# Reading an Antibody Interface on a HicB Family Antitoxin

The surface covered by this binder is built around one exposed helix, with neighbouring strands beside it. The helix shows lysines and glutamates around a leucine, so the patch mixes charge with grease. The target is a type II toxin-antitoxin system HicB family antitoxin from Chloroflexota; antitoxins of this kind neutralise a partner toxin. The binder is an antibody Fv, with a heavy chain (HC) and a light chain (LC). All structures and outcomes here are computed, not measured, and whether any design really binds is unknown.

Target sequence: MIDDILRFSMQRHDSENGTYYVINGLEIPLVTDGETIKKALHNLEEAVAAYCDDNALASSPRLEVSFEVDDSGTLEPLAVKS

Starting antibody: VH: QVQLQESGPGLVKPSETLSLTCTVSGYTIKSGDALNWIRQPFGKGLEWMGYILYSGITVFNPSLKNRVTISRDTSKNQFSLKLSSVTAADTAVYYCARENDRTKDDYWGQGTTVTVSS VL: DIQMTQSPSSLSASVGDRVTITCRASQDISKHLNWYQQKPGKAPKLLIYYANRLQSGVPSRFSGSGSGTDYTFTISSLQPEDIATYFCQQDESISITFGGGTKLEIK

Structure prediction before any mutation:
């Protein structure tokens, strides 16, 4: 059976309208965001629940979110690609 | 009436694991909740240790990341803290706290003192 | 970590006085700043969130303001029951941090 853990990465993104946080699935094609880290994580919970329902996966998988921080403990910016 | 109550040993020996449980009553832990552990050394400020979300996502204070585990048991309406390899510097009052980002609820336990001593 | 520098560390005032406490963040926290009250022997209680929004059930004499790195907490007319230590707290970054606290006493 497949592991019950879903893994994600979170990065900070700076825009004209301020800072927000983007979470990307490492195993599943899921992206969510939020104005704060906590809001992004709550949105992730909702998105995973919907994804699991749509794909007949086990309800309530464990979620692991990884991130990189700078020397001040602030999340590294999301790299912008052209 | 919503109440949070910390429970666990008040005295822990150095190098051992501190283990606390927060029991929630008058309210069932639900989606949107963040369940926090915060400590306050005597005469000092507050230090956030980490939180667990309803889904089980955990976020820890980077200064404590290798020593902290937070878990929840929804069937008992509880969440728990483990802090490994304690030293005298871990002597503090430990609070559990529940917040909900949508409702802006803010509930704290009364705090429990944990002393790390030989 | 985002450091929160809170001042003053202690304050003595009379009933009816206007009280002001300040908090400075080491970097921009975009109003993700909360104010807590901790009465002696009790747990902290949230008073203000998002810099200036009053928590439900909190008297209107409490207020907050600020943006960027600089934030202010005000009690417009100090009451005897306001004896407490007050903390600011940022929740912008991954590591939630508190200011050092301001112990408020009544003369």
């Amino acid at each position: 059976m497949i592991d019950d853990i879903l893994r994600f990465s979170m990065q900070r993104h700076d825009s004209e309208n301020g800072t927000y946080y983007v979470i990307n699935g490492l195993e599943i094609p899921l992206v969510t965001d939020g104005e704060t880290i906590k809001k992004a994580l709550h949105n992730l919970e909702e998105a995973v629940a919907a994804y699991c329902d749509d794909n007949a996966l086990a309800s309530s998988p464990r979620l692991e979110v990884s991130f990189e921080v700078d020397d001040s403990g602030t999340l590294e910016p999301l790299a912008v690609k052209s | 009436q919503v109440q949070l109550q910390e429970s666990g040993p008040g005295l822990v020996k150095p190098s051992e694991t501190l283990s606390l449980t927060c029991t929630v009553s008058g309210y069932t832990i639900k989606s949107g909740d963040a369940l926090n552990w915060i400590r306050q050394p005597f005469g000092k400020g507050l230090e956030w240790m980490g939180y667990i979300l309803y889904s089980g996502i955990t976020v820890f204070n980077p200064s404590l990341k290798n020593r902290v585990t937070i878990s929840r048991d929804t069937s008992k309406n509880q969440f728990s803290l483990k802090l490994s390899s304690v030293t005298a510097a871990d002597t503090a009052v430990y609070y559990c706290a529940r917040e909900n980002d949508r409702t802006k609820d803010d509930y704290w336990g009364q705090g429990t003192t944990v002393t790390v001593s030989s | 970590d985002i450091q929160m520098t809170q001042s003053p560390s202690s304050l003595s005032a009379s009933v009816g006085d206007r009280v002001t406490i300040t908090c400075r963040a080491s970097q921009d926290i975009s109003k993700h700043l909360n104010w807590y009250q901790q009465k002696p022997g009790k747990a902290p209680k949230l008073l203000i969130y998002y810099a200036n929004r009053l928590q439900s059930g909190v008297p209107s004499r409490f207020s907050g303001s600020g943006s960027g790195t600089d934030y202010t907490f005000t009690i417009s007319s100090l009451q005897p029951e306001d004896i407490a230590t007050y903390f600011c707290q940022q929740d912008e970054s991954i590591s939630i941090t508190f200011g050092g606290g301001t112990k408020l006493e009544i003369k």

Residues are numbered sequentially along each chain, not by an antibody scheme. In the starting model, the second HC loop lies along the target helix: Tyr51 touches Lys38 and Leu41, Leu53 touches Leu41, His42 and Glu45, and Ile57 reaches Leu41 and Leu63. In the third HC loop, Glu99 pairs with Lys38 and Arg102 with Glu46. On the LC side, Glu92 hydrogen-bonds to target Tyr21, and Ile94 rests on Ile37 and Phe67. This design is the first template; a mutant replaces it only when it is predicted to be better.

## 1. HC Leu53Asp

Q: Where does the mutant with HC Leu53Asp, in the second heavy loop, stand relative to the template in predicted binding to the target?

A: Far behind it, by prediction, so the template stays. Leu53 lies against target residues Leu41, His42 and Glu45. With Asp53, the modelling gives no trustworthy placement, so there are no new contacts to read. A likely reason is that aspartate swaps a greasy side chain for a negative charge in a spot that includes the acidic Glu45.

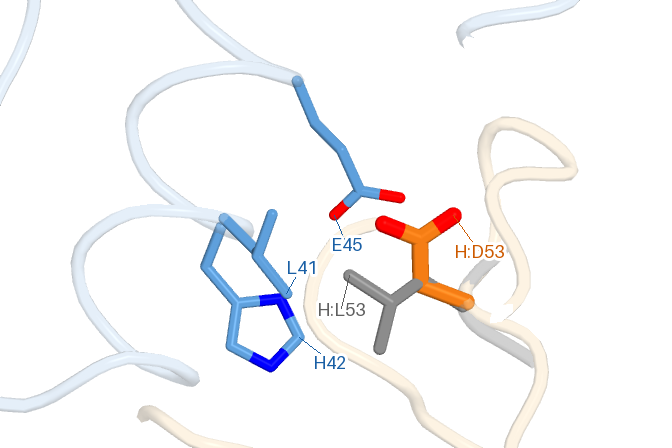
HC Leu53Asp laid onto the earlier design's pose, near target Leu41, His42 and Glu45, with the old side chain gray, the new one orange and the target's residues blue. Each close-up shows one of several predicted models, with close polar atoms joined by dashes; the description keeps to bonds found in a majority of the models.

## 2. LC Glu92Val

Q: Does the LC Glu92Val mutant, changed in the third light loop, represent an improvement in predicted binding?

A: Yes, a large predicted improvement, and Val92 is carried into the template. Glu92 hydrogen-bonds to target Tyr21 through both its backbone and its side chain. Val92 gives those up, sits against Thr36 and forms a backbone-to-backbone hydrogen bond with Ile37. Nearby, LC His32 gains a hydrogen bond to Glu35. The mutation stands alone, so the gain belongs to it; perhaps an uncharged, nonpolar side chain simply suits this spot better.

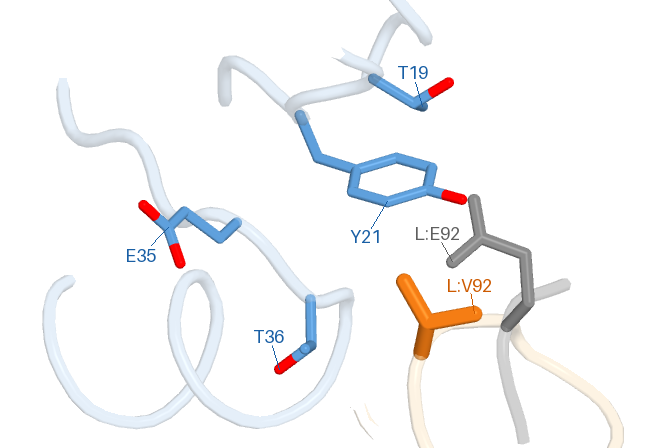
LC Glu92Val in close-up, with target Thr19, Tyr21, Glu35 and Thr36.

## 3. HC Ile57Leu with LC Val92Leu

Q: For the mutant that combines HC Ile57Leu and LC Val92Leu, in which direction does predicted binding change?

A: Upward: binding is predicted to improve, and both mutations join the template. HC Ile57 touches Leu41 and Leu63; Leu57 keeps Leu63 and reaches Ala79, Val80 and Lys81. LC Leu92 keeps Val92's contact with Thr36 and its backbone bond with Ile37, and adds Thr19 and Tyr21. HC Thr58 now hydrogen-bonds to the backbone of Val80, and LC Gln27 to Arg12, while LC His32 loses its bond to Glu35. Leucine is larger than valine, which may explain the wider reach at LC 92, but the two mutations' shares cannot be separated.

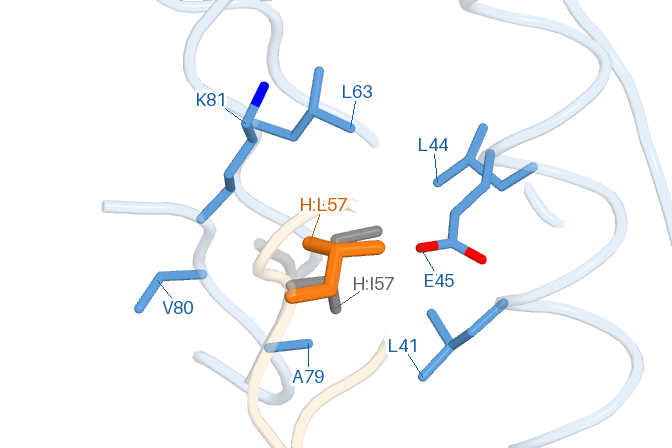
HC Ile57Leu in close-up, with target Leu41, Leu44, Glu45, Leu63, Ala79, Val80 and Lys81.

## 4. HC Leu53Trp with LC Gln27Asn

Q: Where does the mutant carrying HC Leu53Trp and LC Gln27Asn stand relative to the template in predicted binding?

A: Far behind, by prediction; the template is unchanged. Trp53 keeps Leu53's contacts with Leu41, His42 and Glu45 and adds Lys38. LC Asn27 loses the hydrogen bond to Arg12 and merely grazes Ser72. The whole pose shifts: HC Tyr51 leaves Lys38, and HC Leu57 leaves Ala79 and Val80. A new salt bridge from LC Asp91 to Lys38 does not make up for this. Tryptophan's bulk may force the shift, though the pairing leaves that open.

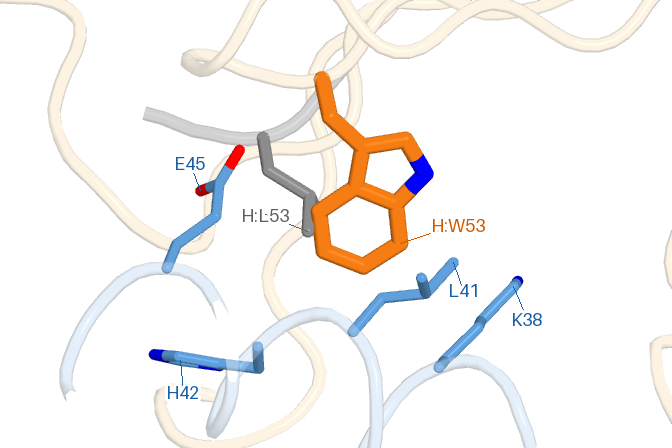
HC Leu53Trp in close-up, with target Lys38, Leu41, His42 and Glu45.

## 5. HC Thr58Ile with LC Ser93Lys

Q: Does the mutant with HC Thr58Ile and LC Ser93Lys represent an improvement in predicted binding?

A: No, a large predicted regression, and neither mutation is kept. HC Thr58 bonds to Val80 twice over, backbone to backbone and through its side chain to the target's backbone. Ile58 retains only the first, since its side chain cannot hydrogen-bond. LC Ser93 lightly meets Tyr21 and Ile37; Lys93 instead brings a positive charge close to the target's Arg12. LC Leu92 also loses Thr36, though its backbone gains a bond to Tyr21. Either change could plausibly hurt, and this test does not separate them.

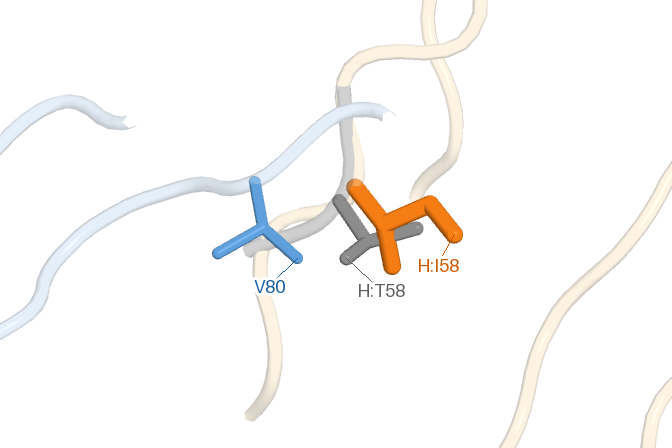
HC Thr58Ile in close-up, with target Val80.

## 6. HC Asp101Ile

Q: For the HC Asp101Ile mutant, in the third heavy loop, what is the direction of any change in predicted binding?

A: No clear direction: the mutant is predicted to be about level, and the template keeps Asp101. Asp101 touches Lys39, while Ile101 spreads over Lys38, Lys39 and His42. HC Arg102 gains a hydrogen bond to His42, but HC Leu53 loses its contact with that residue. The extra contact may be offset by the loss of a negative charge beside two lysines.

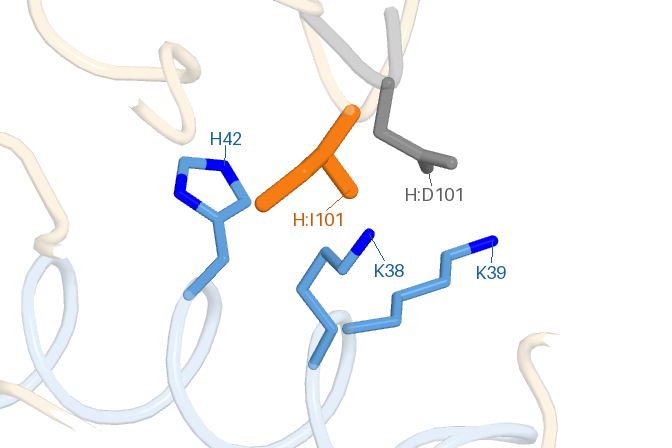
HC Asp101Ile in close-up, with target Lys38, Lys39 and His42.

## 7. HC Tyr51Trp with HC Leu53Gly

Q: Where does the mutant with HC Tyr51Trp and HC Leu53Gly stand relative to the template in predicted binding?

A: Behind it, by prediction, so the template holds. Tyr51 touches Lys38; Trp51 covers Lys38, Leu41 and His42. Gly53, however, keeps only a faint touch on Glu45 where Leu53 had three partners. New hydrogen bonds appear, from HC Ser31 to Glu46 and from the backbone of HC Tyr54 to Glu45, yet the total still falls short. The missing leucine side chain may be the cost, but the two mutations are not isolated.

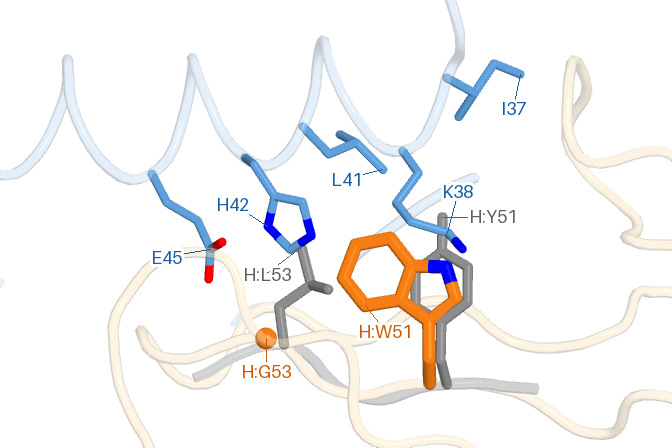
HC Tyr51Trp and HC Leu53Gly in close-up, with target Ile37, Lys38, Leu41, His42 and Glu45.

## 8. HC Gly56Arg

Q: Does the HC Gly56Arg mutant represent an improvement in predicted binding?

A: No, a predicted regression; Gly56 remains in the template. Gly56 makes only light contact with Glu45, Val80, Lys81 and Ser82. Arg56 is much larger but no better anchored: it skims Ser60, Val80, Lys81 and Ser82 and no longer meets Glu45. A positive side chain beside Lys81 is a plausible reason for the loss.

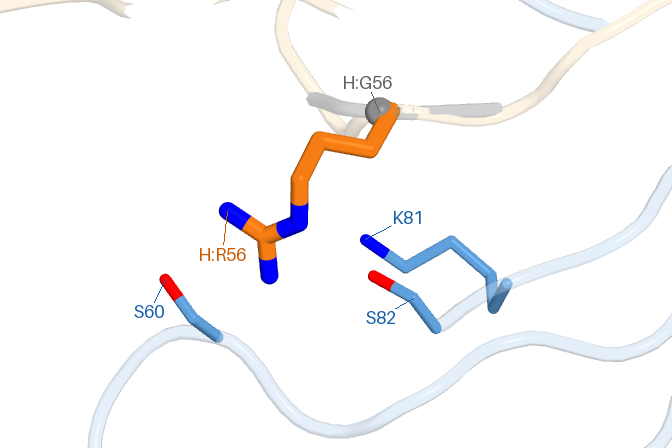
HC Gly56Arg in close-up, with target Ser60, Lys81 and Ser82.

## 9. HC Asp33Phe with LC Ser93Tyr

Q: For the mutant with HC Asp33Phe and LC Ser93Tyr, in which direction does predicted binding move?

A: Downward: binding is predicted to weaken, and the template stays. HC residue 33 has only slight contact with His42, whether Asp or Phe. LC Tyr93 lies against Arg12, where Ser93 had light contact with Tyr21 and Ile37. Around it, bonds disappear: LC Gln27 to Arg12, LC Leu92's backbone to Ile37, and HC Thr58's side chain to Val80. Tyrosine's greater size may disturb its neighbours, but the paired HC mutation prevents a firm assignment.

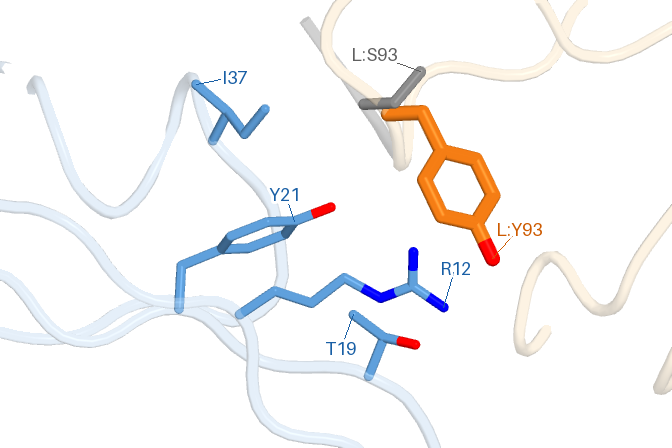
LC Ser93Tyr in close-up, with target Arg12, Thr19, Tyr21 and Ile37.

## 10. LC Leu92Phe

Q: Where does the LC Leu92Phe mutant stand relative to the template in predicted binding?

A: Behind it, by prediction, and Leu92 is retained. Phe92 keeps the contact with Thr19 and the backbone bond with Ile37, but loses Tyr21 and Thr36. LC Ser30 also drops its hydrogen bond to the backbone of Thr19. The side chain is still nonpolar, so greasiness alone is not enough here; the larger aromatic ring probably fits less well than leucine.

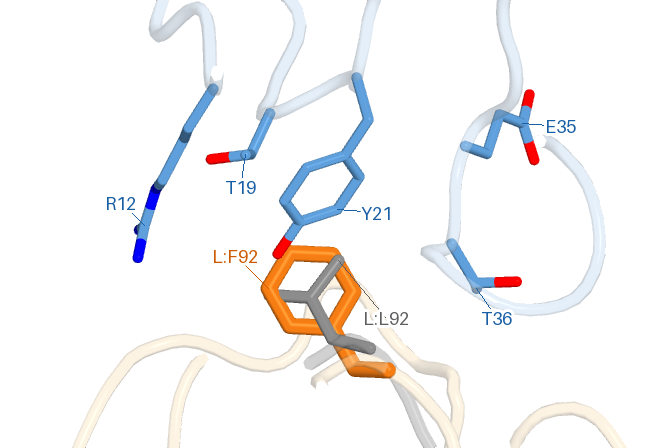
LC Leu92Phe in close-up, with target Arg12, Thr19, Tyr21, Glu35 and Thr36.

## 11. HC Tyr54Leu with HC Val59Ser

Q: Does the mutant with HC Tyr54Leu and HC Val59Ser represent an improvement in predicted binding?

A: No, a predicted regression, so neither mutation is carried forward. Residue 54 has only a slight contact with Glu45 before and after. Val59 lightly meets Leu41, Leu78 and Ala79, whereas Ser59 keeps just Leu78. HC Thr58 also loses its side-chain hydrogen bond to the backbone of Val80. Serine is smaller and more polar than valine, which may suit these greasy neighbours less, but the pair is judged together.

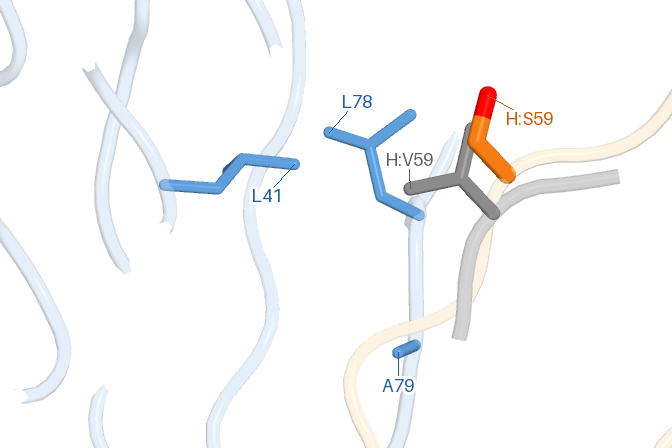
HC Val59Ser in close-up, with target Leu41, Leu78 and Ala79.

## 12. HC Tyr51Asp with LC Leu92Pro

Q: For the mutant with HC Tyr51Asp and LC Leu92Pro, what is the direction of any change in predicted binding?

A: Sharply downward in the prediction; the template is untouched. Asp51 replaces Tyr51's contact with Lys38 by a salt bridge to the same lysine, a sensible match of charges. LC Pro92 keeps Thr36 but loses Thr19, Tyr21 and the backbone bond with Ile37. HC Thr58's side-chain bond to Val80 goes too. Proline's smaller side chain may cover less of the target, and the new salt bridge evidently does not compensate for the combined losses.

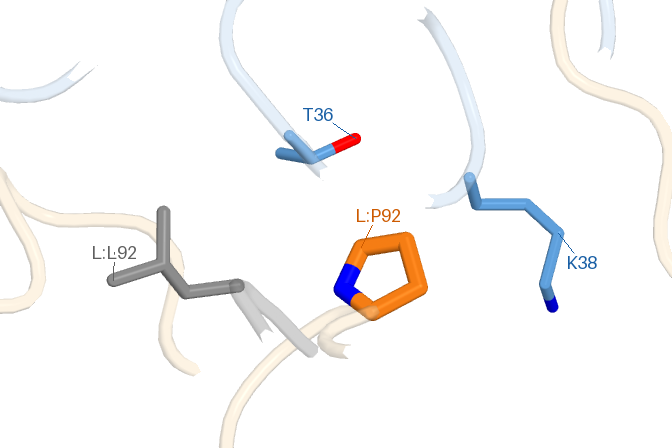
LC Leu92Pro, with the old binder laid onto the new pose, near target Thr36 and Lys38.

## 13. HC Tyr51Thr with HC Gly56Ser

Q: Where does the mutant with HC Tyr51Thr and HC Gly56Ser stand relative to the template in predicted binding?

A: Far behind, by prediction, and both original residues stay. Thr51 still touches Lys38, but it is smaller than tyrosine and has no aromatic ring, which may weaken that contact. Ser56 grazes Lys81 and Ser82 and misses Glu45 and Val80. Across the interface, LC Leu92 loses Thr36 and its backbone bond with Ile37. These local changes do not fully explain so large a drop.

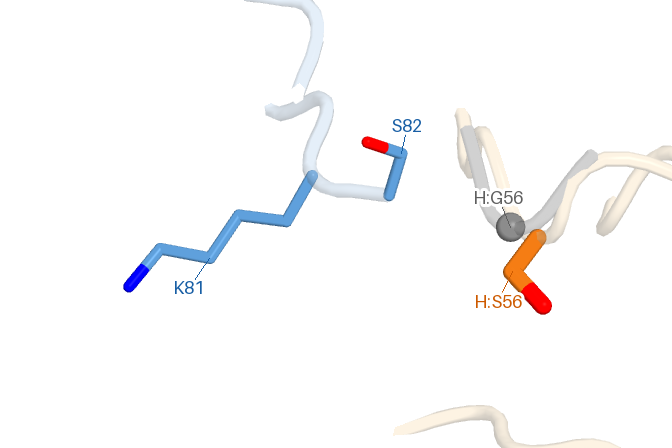
HC Gly56Ser in close-up, with target Lys81 and Ser82.

## 14. HC Leu53Tyr with LC Ser30Leu

Q: Does the mutant with HC Leu53Tyr and LC Ser30Leu represent an improvement in predicted binding?

A: No, a large predicted regression; the template remains. Tyr53 looks good locally, keeping Leu41, His42 and Glu45 and adding a hydrogen bond to the backbone of Lys38. LC Leu30 is the clearer loss: its nonpolar side chain cannot replace Ser30's hydrogen bond to the backbone of Thr19. Elsewhere, HC Thr58 loses its side-chain bond to Val80, LC Gln27 its bond to Arg12, and LC Leu92 its contact with Thr19. The blame cannot be divided between the two mutations.

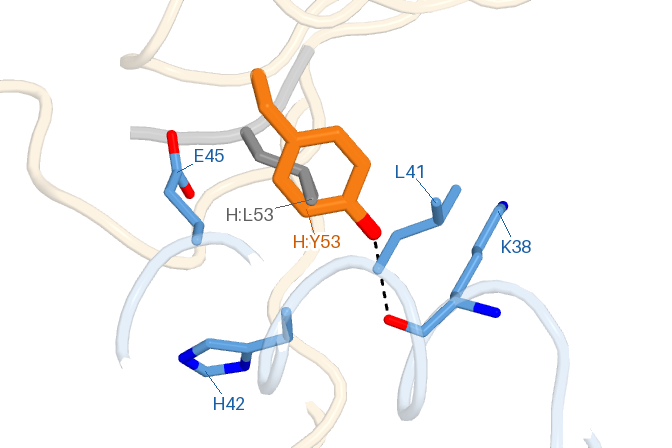
HC Leu53Tyr in close-up, with target Lys38, Leu41, His42 and Glu45.

## 15. LC Leu92His

Q: For the LC Leu92His mutant, in which direction does predicted binding change?

A: Downward: binding is predicted to deteriorate, and Leu92 stays. His92 still touches Thr19, but contact with Tyr21 and Thr36 is gone, as is the backbone bond with Ile37. Histidine is more polar than leucine, a likely reason it serves this spot less well.

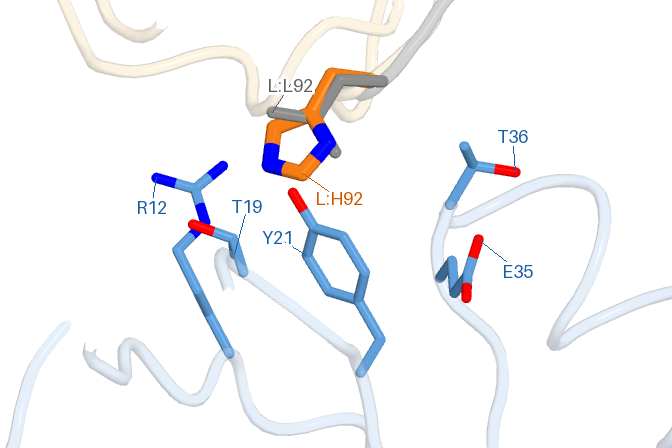
LC Leu92His in close-up, with target Arg12, Thr19, Tyr21, Glu35 and Thr36.

## 16. HC Tyr51Phe with HC Gly56Asn

Q: Where does the mutant with HC Tyr51Phe and HC Gly56Asn stand relative to the template in predicted binding?

A: Behind it, by prediction, so the template survives again. Phe51 keeps Lys38 and even adds Leu41, while Asn56 only grazes Val80 and Lys81, losing its light touches on Glu45 and Ser82. The contacts do not clearly explain the result. Phenylalanine lacks tyrosine's hydroxyl, and asparagine adds bulk where glycine had none; either could matter.

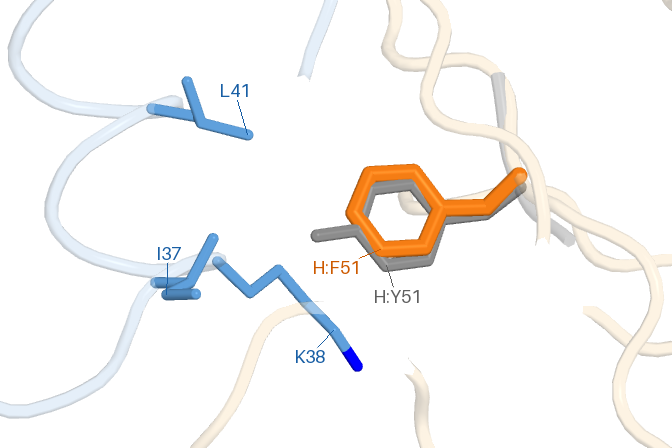
HC Tyr51Phe in close-up, with target Ile37, Lys38 and Leu41.

## 17. HC Gly32Arg with HC Ser55Gly

Q: Does the mutant with HC Gly32Arg, in the first heavy loop, and HC Ser55Gly, in the second, represent an improvement in predicted binding?

A: Yes, a predicted improvement, and both mutations enter the template. Gly32 hardly meets His42. Arg32 lies against His42 and Glu46, forms a salt bridge with Glu46, and hydrogen-bonds to Asn43 and, through its backbone, to His42. Ser55 gives up its side-chain contacts with Glu45, but the backbone of Gly55 bonds to both Glu45 and Lys81. The backbones of HC Gly56 and Leu57 also gain bonds to Glu45, while HC Thr58 loses its side-chain bond to Val80. Arginine's positive charge opposite Glu46 is a plausible source of the gain, though Ser55Gly is not tested apart from it.

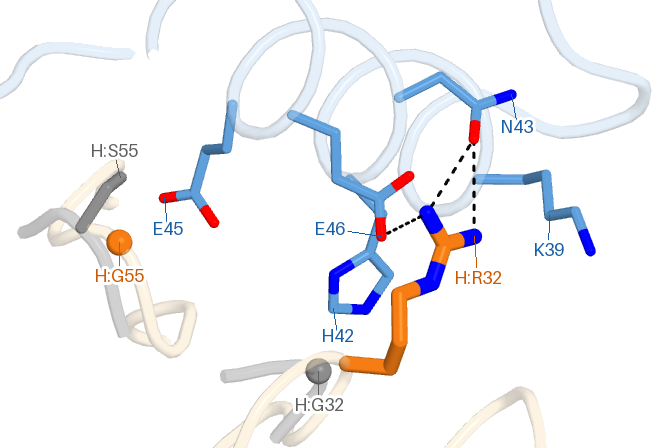
HC Gly32Arg and HC Ser55Gly in close-up, with target Lys39, His42, Asn43, Glu45 and Glu46.

## The best design

The last mutant is the overall best, and is predicted to be far better than the starting antibody. It carries HC Gly32Arg, Ser55Gly and Ile57Leu, and at LC 92 leucine in place of the original glutamate.

Final antibody: VH: QVQLQESGPGLVKPSETLSLTCTVSGYTIKSRDALNWIRQPFGKGLEWMGYILYGGLTVFNPSLKNRVTISRDTSKNQFSLKLSSVTAADTAVYYCARENDRTKDDYWGQGTTVTVSS VL: DIQMTQSPSSLSASVGDRVTITCRASQDISKHLNWYQQKPGKAPKLLIYYANRLQSGVPSRFSGSGSGTDYTFTISSLQPEDIATYFCQQDLSISITFGGGTKLEIK

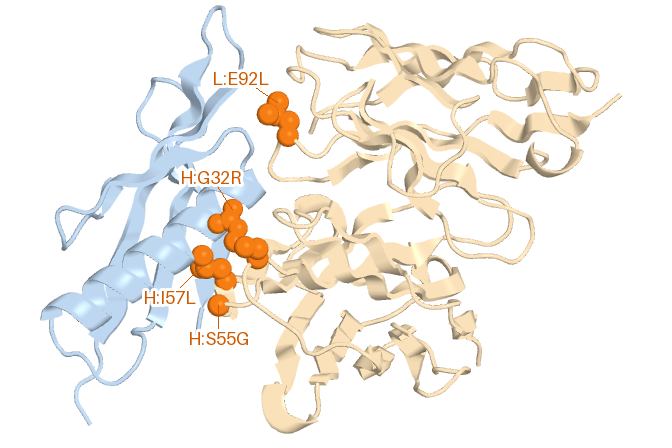
The whole final complex, target pale blue and binder pale orange, with the side chains that differ from the start as orange spheres.

## What this target wants from a binder

The predictions favor a nonpolar, mid-sized residue at the two main contact points. At HC 53, against Leu41, His42 and Glu45, leucine outranks every alternative tried. Aspartate fails on its own; tryptophan, glycine and tyrosine fail only in pairs, so their share is less certain. At LC 92, near Thr19, Thr36 and Ile37, replacing glutamate with valine helps greatly by itself. Leucine then arrives alongside HC Ile57Leu, and single changes from it to phenylalanine or histidine are predicted to be worse.

HC 51, facing Lys38, favors tyrosine over tryptophan, phenylalanine, threonine and aspartate, though each was tested with a partner mutation. HC 56 favors glycine: arginine loses alone, serine and asparagine in pairs. Leucine at HC 57, threonine at 58 and valine at 59 line the strand side around Leu63, Ala79 and Val80, with support only from paired tests.

Charge should complement the helix. In the final model, HC Glu99 and Asp101 face Lys38 and Lys39, while HC Arg32 and Arg102 face Glu46. Yet HC 101 also tolerates isoleucine, so a charge there seems optional.

What to avoid, on these predictions, is an acid at HC 53 or LC 92, and probably extra positive charge near Lys81 or Arg12. New contacts alone are a poor guide: several mutants gain a salt bridge or a wider footprint and still fall behind.